Engineer: The target is a MoaD family protein from Eubacteriales: MIEIRLKTILGIVNLVGGLKEQKVYIEQDARVFDLLEILVLKYGHEFKQKIFDDSMEINRGIAMFINGRNIYALDGLKTKLCLGDEFLIFPPVGGG

The starting binder is a nanobody, numbered sequentially along its chain: QVQLQESGGGLVQAGGSLRLSCAASGRTISSRAMGWFRQAPGKEREFVAAVRGSAGRTYNADSVKGRFTISRDNAKNTVSLQMNSLKPEDTAVYYCAAVGYDEETDKFKEYWGQGTQVTVSS

This is the structural model for those sequences.
């Protein structure tokens, strides 16, 4: 098992139990999509609807970072997680 | 595509036991995550239990911990939910679900069964 630090901000905090930062334990060799599966299982429908659209694609404006790097500058959802990685979910921020 | 078929629902007295089964078919989900959700009349669907990954890590909602046990048979591509010490509050339609990342389409997918009724009488 490896320990990941999940960080959230703004409207996502309440969807993950009110914690701006929490530890998530996951299999060695896990990828971003594995972490998202765990979060959907733990936090249910409201979290899922914030992150995914009706087609189960990541909602526009959601950004995800590993140690400050946007995952789409890496391998996207297939990006490997390492022990002690910091994973940040950034919600859409509207211009209105 | 993935097809999910539940079985094992029915009427049982409080304190009793029931075992639900879910058979999965298709190319996408056999090694990913499968689980159970339930919906009581007038309430939102809620997570019950799931099993994920090749090592079969399990997750349970707090309301069913110690009473329900999820298991997976990879050879039969099935997931079962053993429900013990049933309470009237467990009465609901139970849905089998498969959720996960589909590497062939590079997208997350979710699939649902049609549901099976569990009724716990006092």
């Amino acid at each position: 098992m490896i320990e990941i630090r999940l960080k959230t901000i703004l409207g996502i905090v309440n969807l993950v139990g009110g914690l701006k930062e929490q530890k998530v334990y996951i299999e060695q060799d896990a990828r971003v999509f594995d972490l998202l599966e765990i979060l959907v299982l733990k936090y249910g429908h409201e979290f899922k609807q914030k992150i995914f659209d009706d087609s189960m694609e990541i909602n526009r404006g959601i950004a995800m970072f590993i140690n400050g790097r946007n995952i789409y500058a890496l391998d996207g959802l297939k990006t490997k997680l390492c022990l002690g990685d910091e994973f940040l979910i950034f919600p859409p921020v509207g211009g209105g | 595509q993935v097809q999910l078929q539940e079985s094992g629902g029915g009427l049982v007295q409080a304190g009793g036991s029931l075992r639900l089964s879910c058979a999965a078919s298709g190319r996408t989900i056999s090694s990913r995550a499968m689980g159970w959700f339930r919906q009581a009349p007038g309430k939102e669907r809620e997570f019950v239990a799931a099993v994920r990954g090749s090592a079969g890590r399990t997750y349970n909602a707090d309301s069913v911990k110690g009473r329900f046990t999820i298991s997976r048979d990879n050879a039969k591509n099935t997931v079962s939910l053993q429900m013990n010490s049933l309470k009237p509050e467990d009465t609901a339609v139970y849905y089998c679900a498969a959720v996960g990342y589909d590497e062939e389409t590079d997208k997350f997918k979710e699939y649902w069964g049609q549901g099976t009724q569990v009724t716990v009488s006092s």

Analyst: All structures and outcomes here come from computer predictions, not measurements.

Engineer: Binder Y59 in CDR2 rests on target I38, and F108 in CDR3 sits among target F33, L36, E37, F52, M56 and L77. Could Y59F+F108V boost predicted binding?

Analyst: No, it likely reduces binding, so the starting design stays. No reliable pose emerges. Valine may be too small for that mostly hydrophobic pocket, though the lost hydroxyl at 59 could also matter.

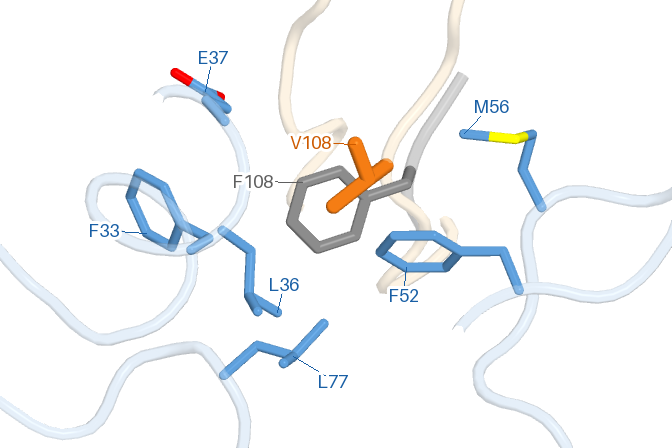
F108V beside target F33, L36, F52 and M56, with the old side chain gray, the new one orange and target residues blue. In every panel, a dashed line is a polar contact in that particular model; the text counts only contacts that most of the models share.

Engineer: Binder K109 in CDR3 has no lasting target contact. Would K109Y hurt how this binder sticks?

Analyst: No, it should help, and this becomes the working design. The tyrosine only grazes target M56, so contacts hardly explain the gain.

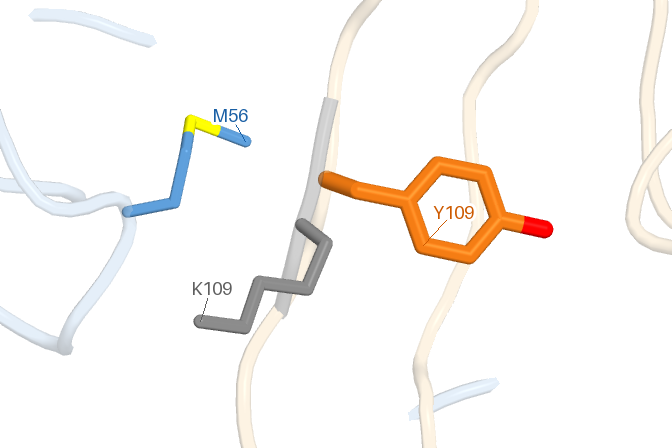
K109Y with target M56.

Engineer: Binder R52 in CDR2 forms salt bridges with target E27, D34 and E37 and leans on I38. Weaker or stronger with R52L?

Analyst: Much weaker, by prediction, so it is dropped. The binder finds no convincing placement. Leucine probably removes charge pairing at this acidic patch with nothing to compensate.

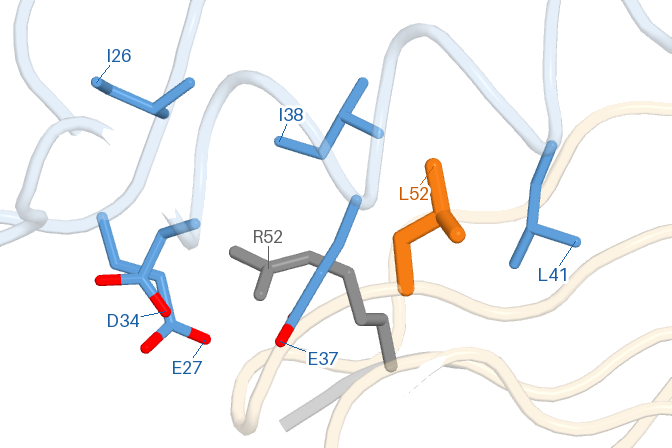
R52L with target E27, D34, E37 and I38.

Engineer: Binder V99 in CDR3 lies against target V40 and L41. Could V99G improve predicted affinity?

Analyst: No, it likely cuts it sharply, and V99 stays. The pose becomes uncertain. Glycine presumably leaves a gap against the target helix and may loosen the loop.

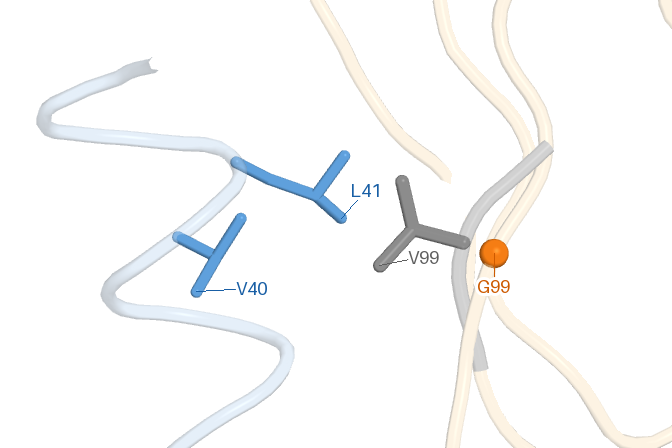
V99G with target V40 and L41.

Engineer: Binder A50 touches target L41, R52 holds the acidic patch, Y101 meets target F33, L77 and E37, and K107 touches target E57. Would A50K+R52K+Y101F+K107Q hurt?

Analyst: Yes, it's predicted to hurt badly, and none is kept. No dependable pose remains. A long, charged lysine may fit poorly against target L41, but the swaps can't be judged separately.

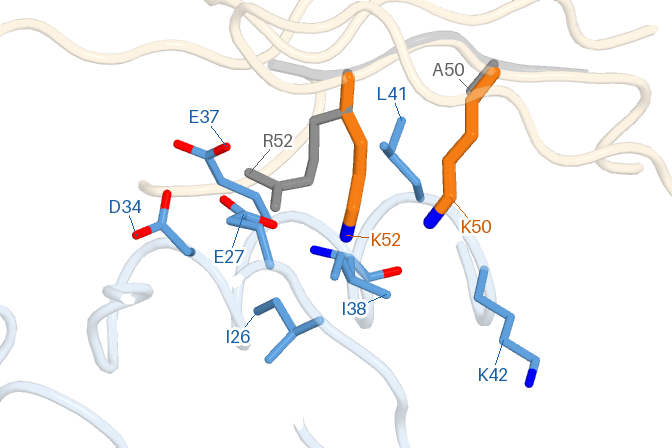
R52K and A50K, overlaid on the earlier pose, with target E27, D34, E37 and L41.

Engineer: Binder F108 fills its pocket and makes a backbone hydrogen bond with target M56, which Y109 brushes. Weaker or stronger with F108G+Y109R?

Analyst: Far weaker in the model, so both residues stay. The complex has no trustworthy arrangement. Emptying the pocket is a plausible cause, though the helpful tyrosine goes too.

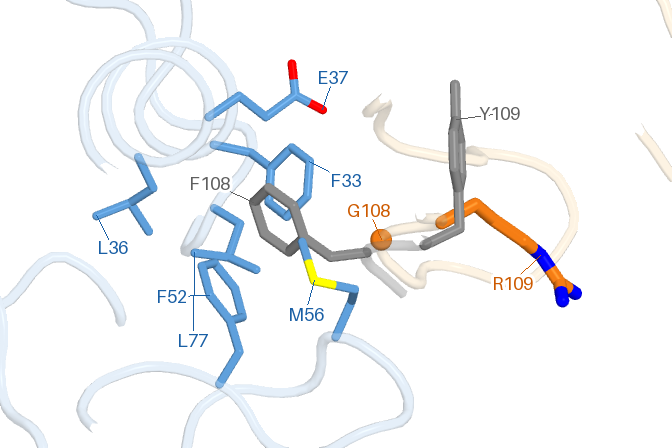
F108G and Y109R with target F33, L36, F52 and M56.

Engineer: Back to binder V99, against target V40 and L41. Could V99F boost predicted binding?

Analyst: Yes, it likely does, and it joins the working design. The ring keeps target V40 and reaches E37, F52 and M56, while binder K107 slips from target E57. It seems to fill hydrophobic space that valine leaves open.

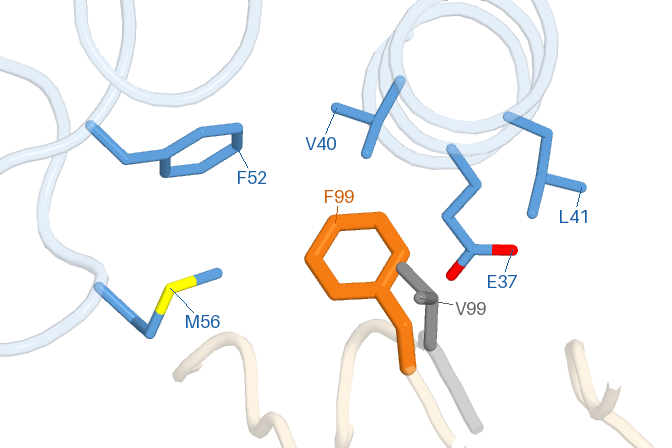
V99F with target E37, V40, L41, F52 and M56.

Engineer: Binder R57 in CDR2 touches target M1 and bonds to Y25's backbone. Binder E103 pairs with target R31 and touches F33, K107 skims target E57, and F108 occupies the pocket. Would R57L+E103L+K107I+F108Y hurt?

Analyst: Yes, a large loss is predicted, so the set is discarded. L57 meets target M1 and I26, L103 meets F33 and K78, I107 meets E57, and Y108 hydrogen-bonds to F33's backbone. The salt bridge to target R31 and the bond to Y25 vanish, which may outweigh the added packing.

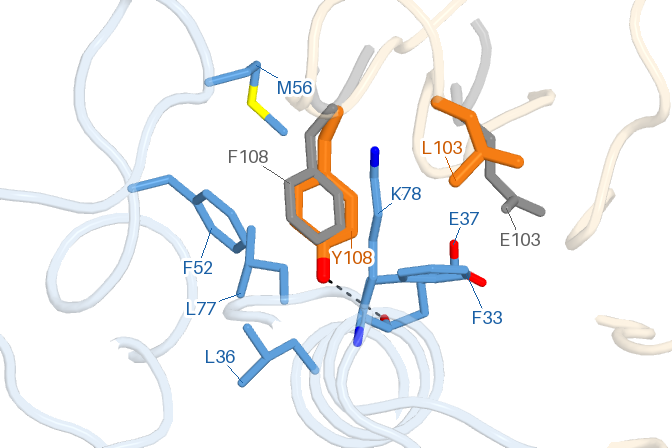
F108Y and E103L with target F33, L36, F52, M56 and K78.

Engineer: Neither binder S31 in CDR1 nor G56 in CDR2 keeps hold of the target. Weaker or stronger with S31G+G56T?

Analyst: Predicted weaker, so the working design stands. Neither new residue engages the target. Binder R57 gains target E27, while Y101 loses target K78 and E110 loses target M56. The cause is unclear, perhaps altered loop shape.

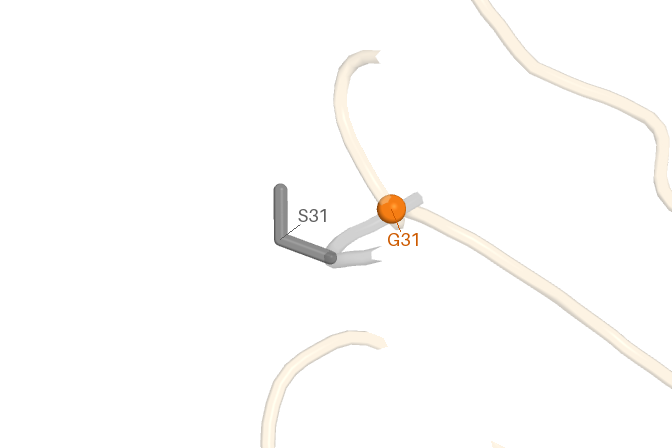
S31G, with no target residue near enough to draw.

Engineer: Binder Y59 rests on target I38, and F99 on E37, V40, F52 and M56. Binder G100 and Y109 just brush target E37 and M56, respectively. Could Y59R+F99M+G100K+Y109L raise predicted affinity?

Analyst: No, it likely falls steeply, and nothing carries forward. No credible pose is found. Losing three aromatic rings, two of them earlier gains, may be too much.

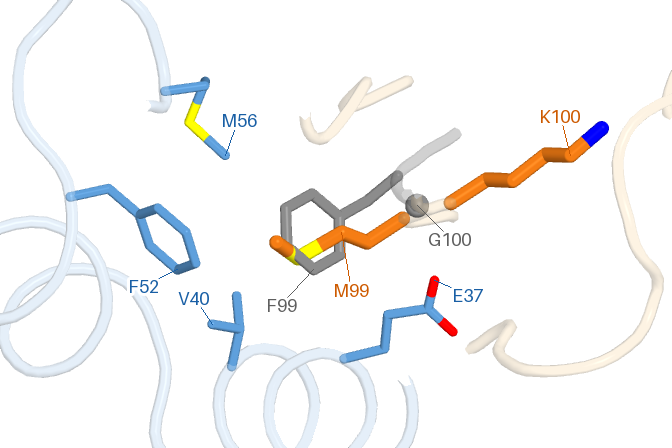
F99M and G100K with target E37, V40, F52 and M56.

Engineer: Binder R32 in CDR1 bridges to target D34 and E37 and touches F33. Binder R57 still meets target M1 and Y25, F99 its hydrophobic patch, and G100 the edge of E37. Would R32H+R57V+F99T+G100F hurt?

Analyst: Yes, it's expected to hurt greatly, so all are set aside. H32 and F100 only graze target E37, T99 retains just V40, and V57 touches M1 and I26. The lost salt bridges and reduced packing at 99 are the likeliest causes.

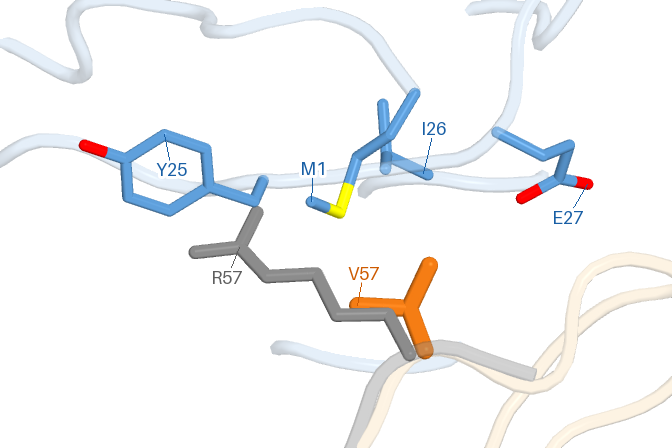
R57V, with the old binder overlaid on the new pose, beside target M1, Y25, I26 and E27.

Engineer: Binder R52 pairs with target E27, D34 and E37, S54 and G56 have no stable contacts, and D106 pairs with target K78. Weaker or stronger with R52S+S54R+G56T+D106E?

Analyst: Stronger, by prediction, and this is the new working design. S52 and T56 hydrogen-bond to target E27, while R54 forms a salt bridge with it and bonds to Q28's backbone. E106 keeps target K78. This network may compensate for losing R52, as leucine alone could not, though no single swap can take the credit.

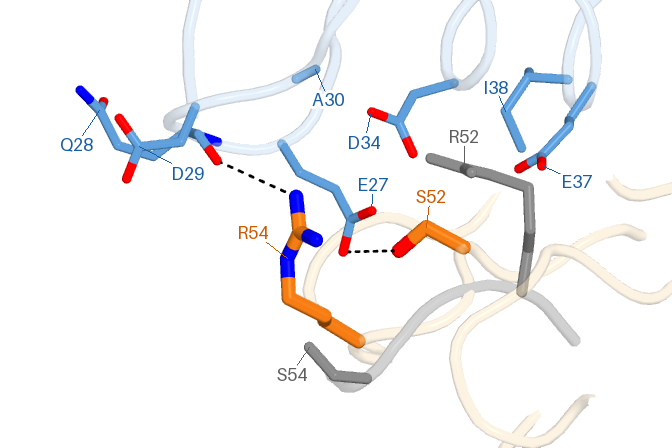
R52S and S54R with target E27, Q28, D34 and E37.

Engineer: Binder R57 now lies on target M1, I26 and E27, and F108 on F33, L36, F52 and M56. Could R57V+F108W boost predicted binding?

Analyst: Yes, it likely does, and both enter the working design. V57 adds target Y25, W108 adds L77, and binder A33 meets target I38. The larger ring may fill the pocket better, and valine may suit the target strand, but their shares are unknown.

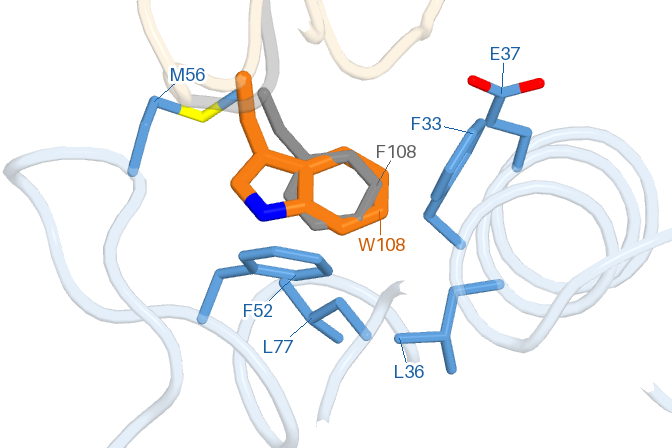
F108W with target F33, L36, F52, M56 and L77.

Engineer: Binder T28 in CDR1 has no regular target contact, and G100 skims target E37. Would T28S+G100F hurt?

Analyst: No, likely no real effect, so the working design is unchanged. S28 stays clear of the target. F100 settles against target E37, but binder F99 loses target L41, perhaps an even trade.

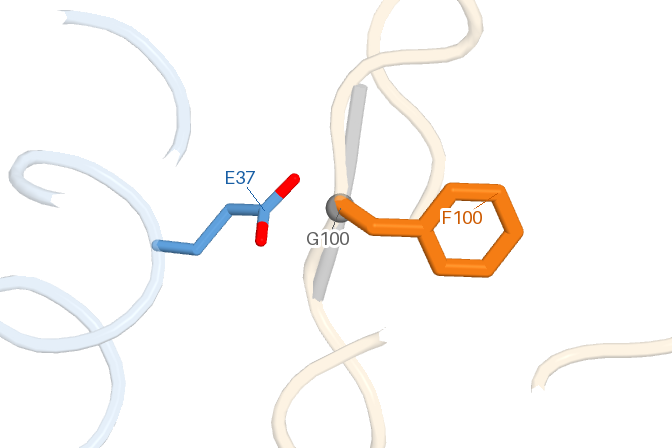
G100F with target E37.

Engineer: Weaker or stronger with G100F alone, again replacing that light touch on target E37?

Analyst: Neither, by prediction, and glycine stays. F100 again lies on target E37, and binder T56 gains a backbone bond to target E27. Binder R32 loses target F33, however, and F99 loses L41. The added bulk seems only to shuffle contacts.

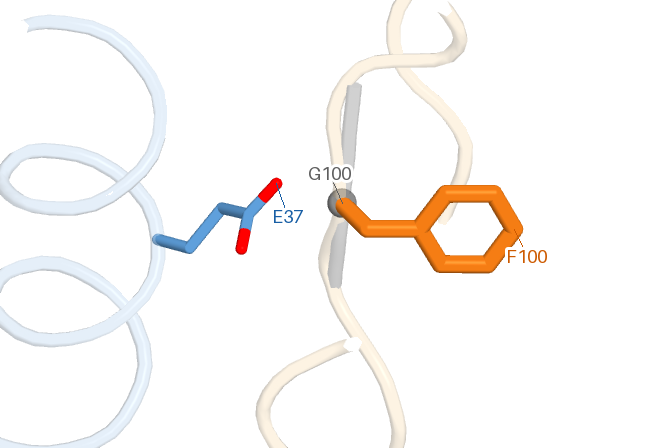
G100F as a lone swap, with target E37.

Engineer: Binder R32 pairs with target D34 and E37, and W108 sits among target F33, L36, F52, M56 and L77. Could R32N+W108S improve predicted affinity?

Analyst: No, it likely drops a great deal, so both are rejected. No pose is well supported. Removing the salt bridges and the pocket's ring probably costs two anchors, though neither loss is isolated.

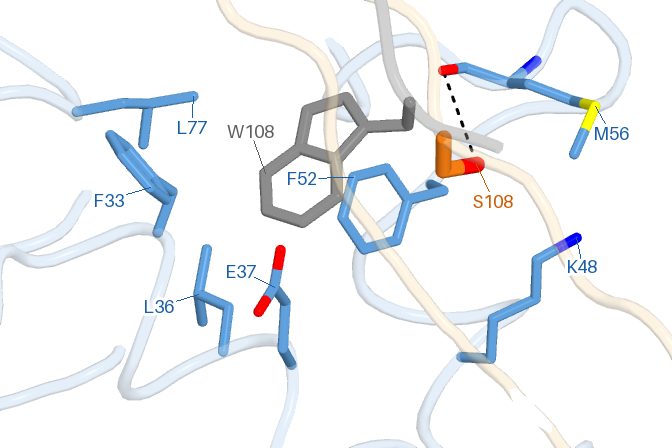
W108S with target F33, L36, F52, M56 and L77.

Engineer: Which design comes out best?

Analyst: The one carrying R52S+S54R+G56T+R57V+V99F+D106E+F108W+K109Y. It has a confidently modelled interface and is predicted to bind far better than the start: QVQLQESGGGLVQAGGSLRLSCAASGRTISSRAMGWFRQAPGKEREFVAAVSGRATVTYNADSVKGRFTISRDNAKNTVSLQMNSLKPEDTAVYYCAAFGYDEETEKWYEYWGQGTQVTVSS

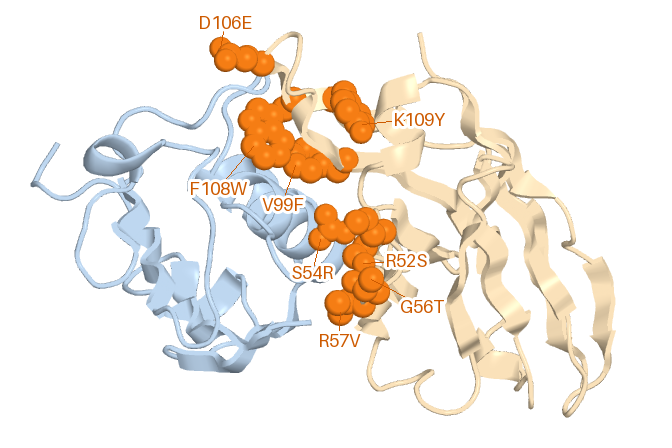
The final complex, with the target pale blue, the binder pale orange and side chains that differ from the start as orange spheres.

Engineer: What does this target want from a binder?

Analyst: The predictions favor aromatic CDR3 residues on its hydrophobic surface. Binder W108 fills the pocket of target F33, L36, F52, M56 and L77, F99 covers V40, L41, F52 and M56, and Y101 lies on F33 and L77. Tyrosine is also favored at binder 109, for unclear reasons. Binder F37, F47 and A50 surround target L41, while V57 and Y59 lie against target Y25.

Around that core, they favor matched charges and hydrogen bonds. Binder R32 faces target D34 and E37, and S52 and R54 hold target E27. Binder E103, E106 and E110 pair with target R31, K78 and K48, respectively, though these pairs are not tested singly.

They argue against shrinking binder 99 or 108, or removing R52's salt bridges without new polar partners for the target's acidic patch. Every variant lacking R32 also fares poorly, always alongside other swaps, and a bulky ring at binder 100 brings no predicted gain.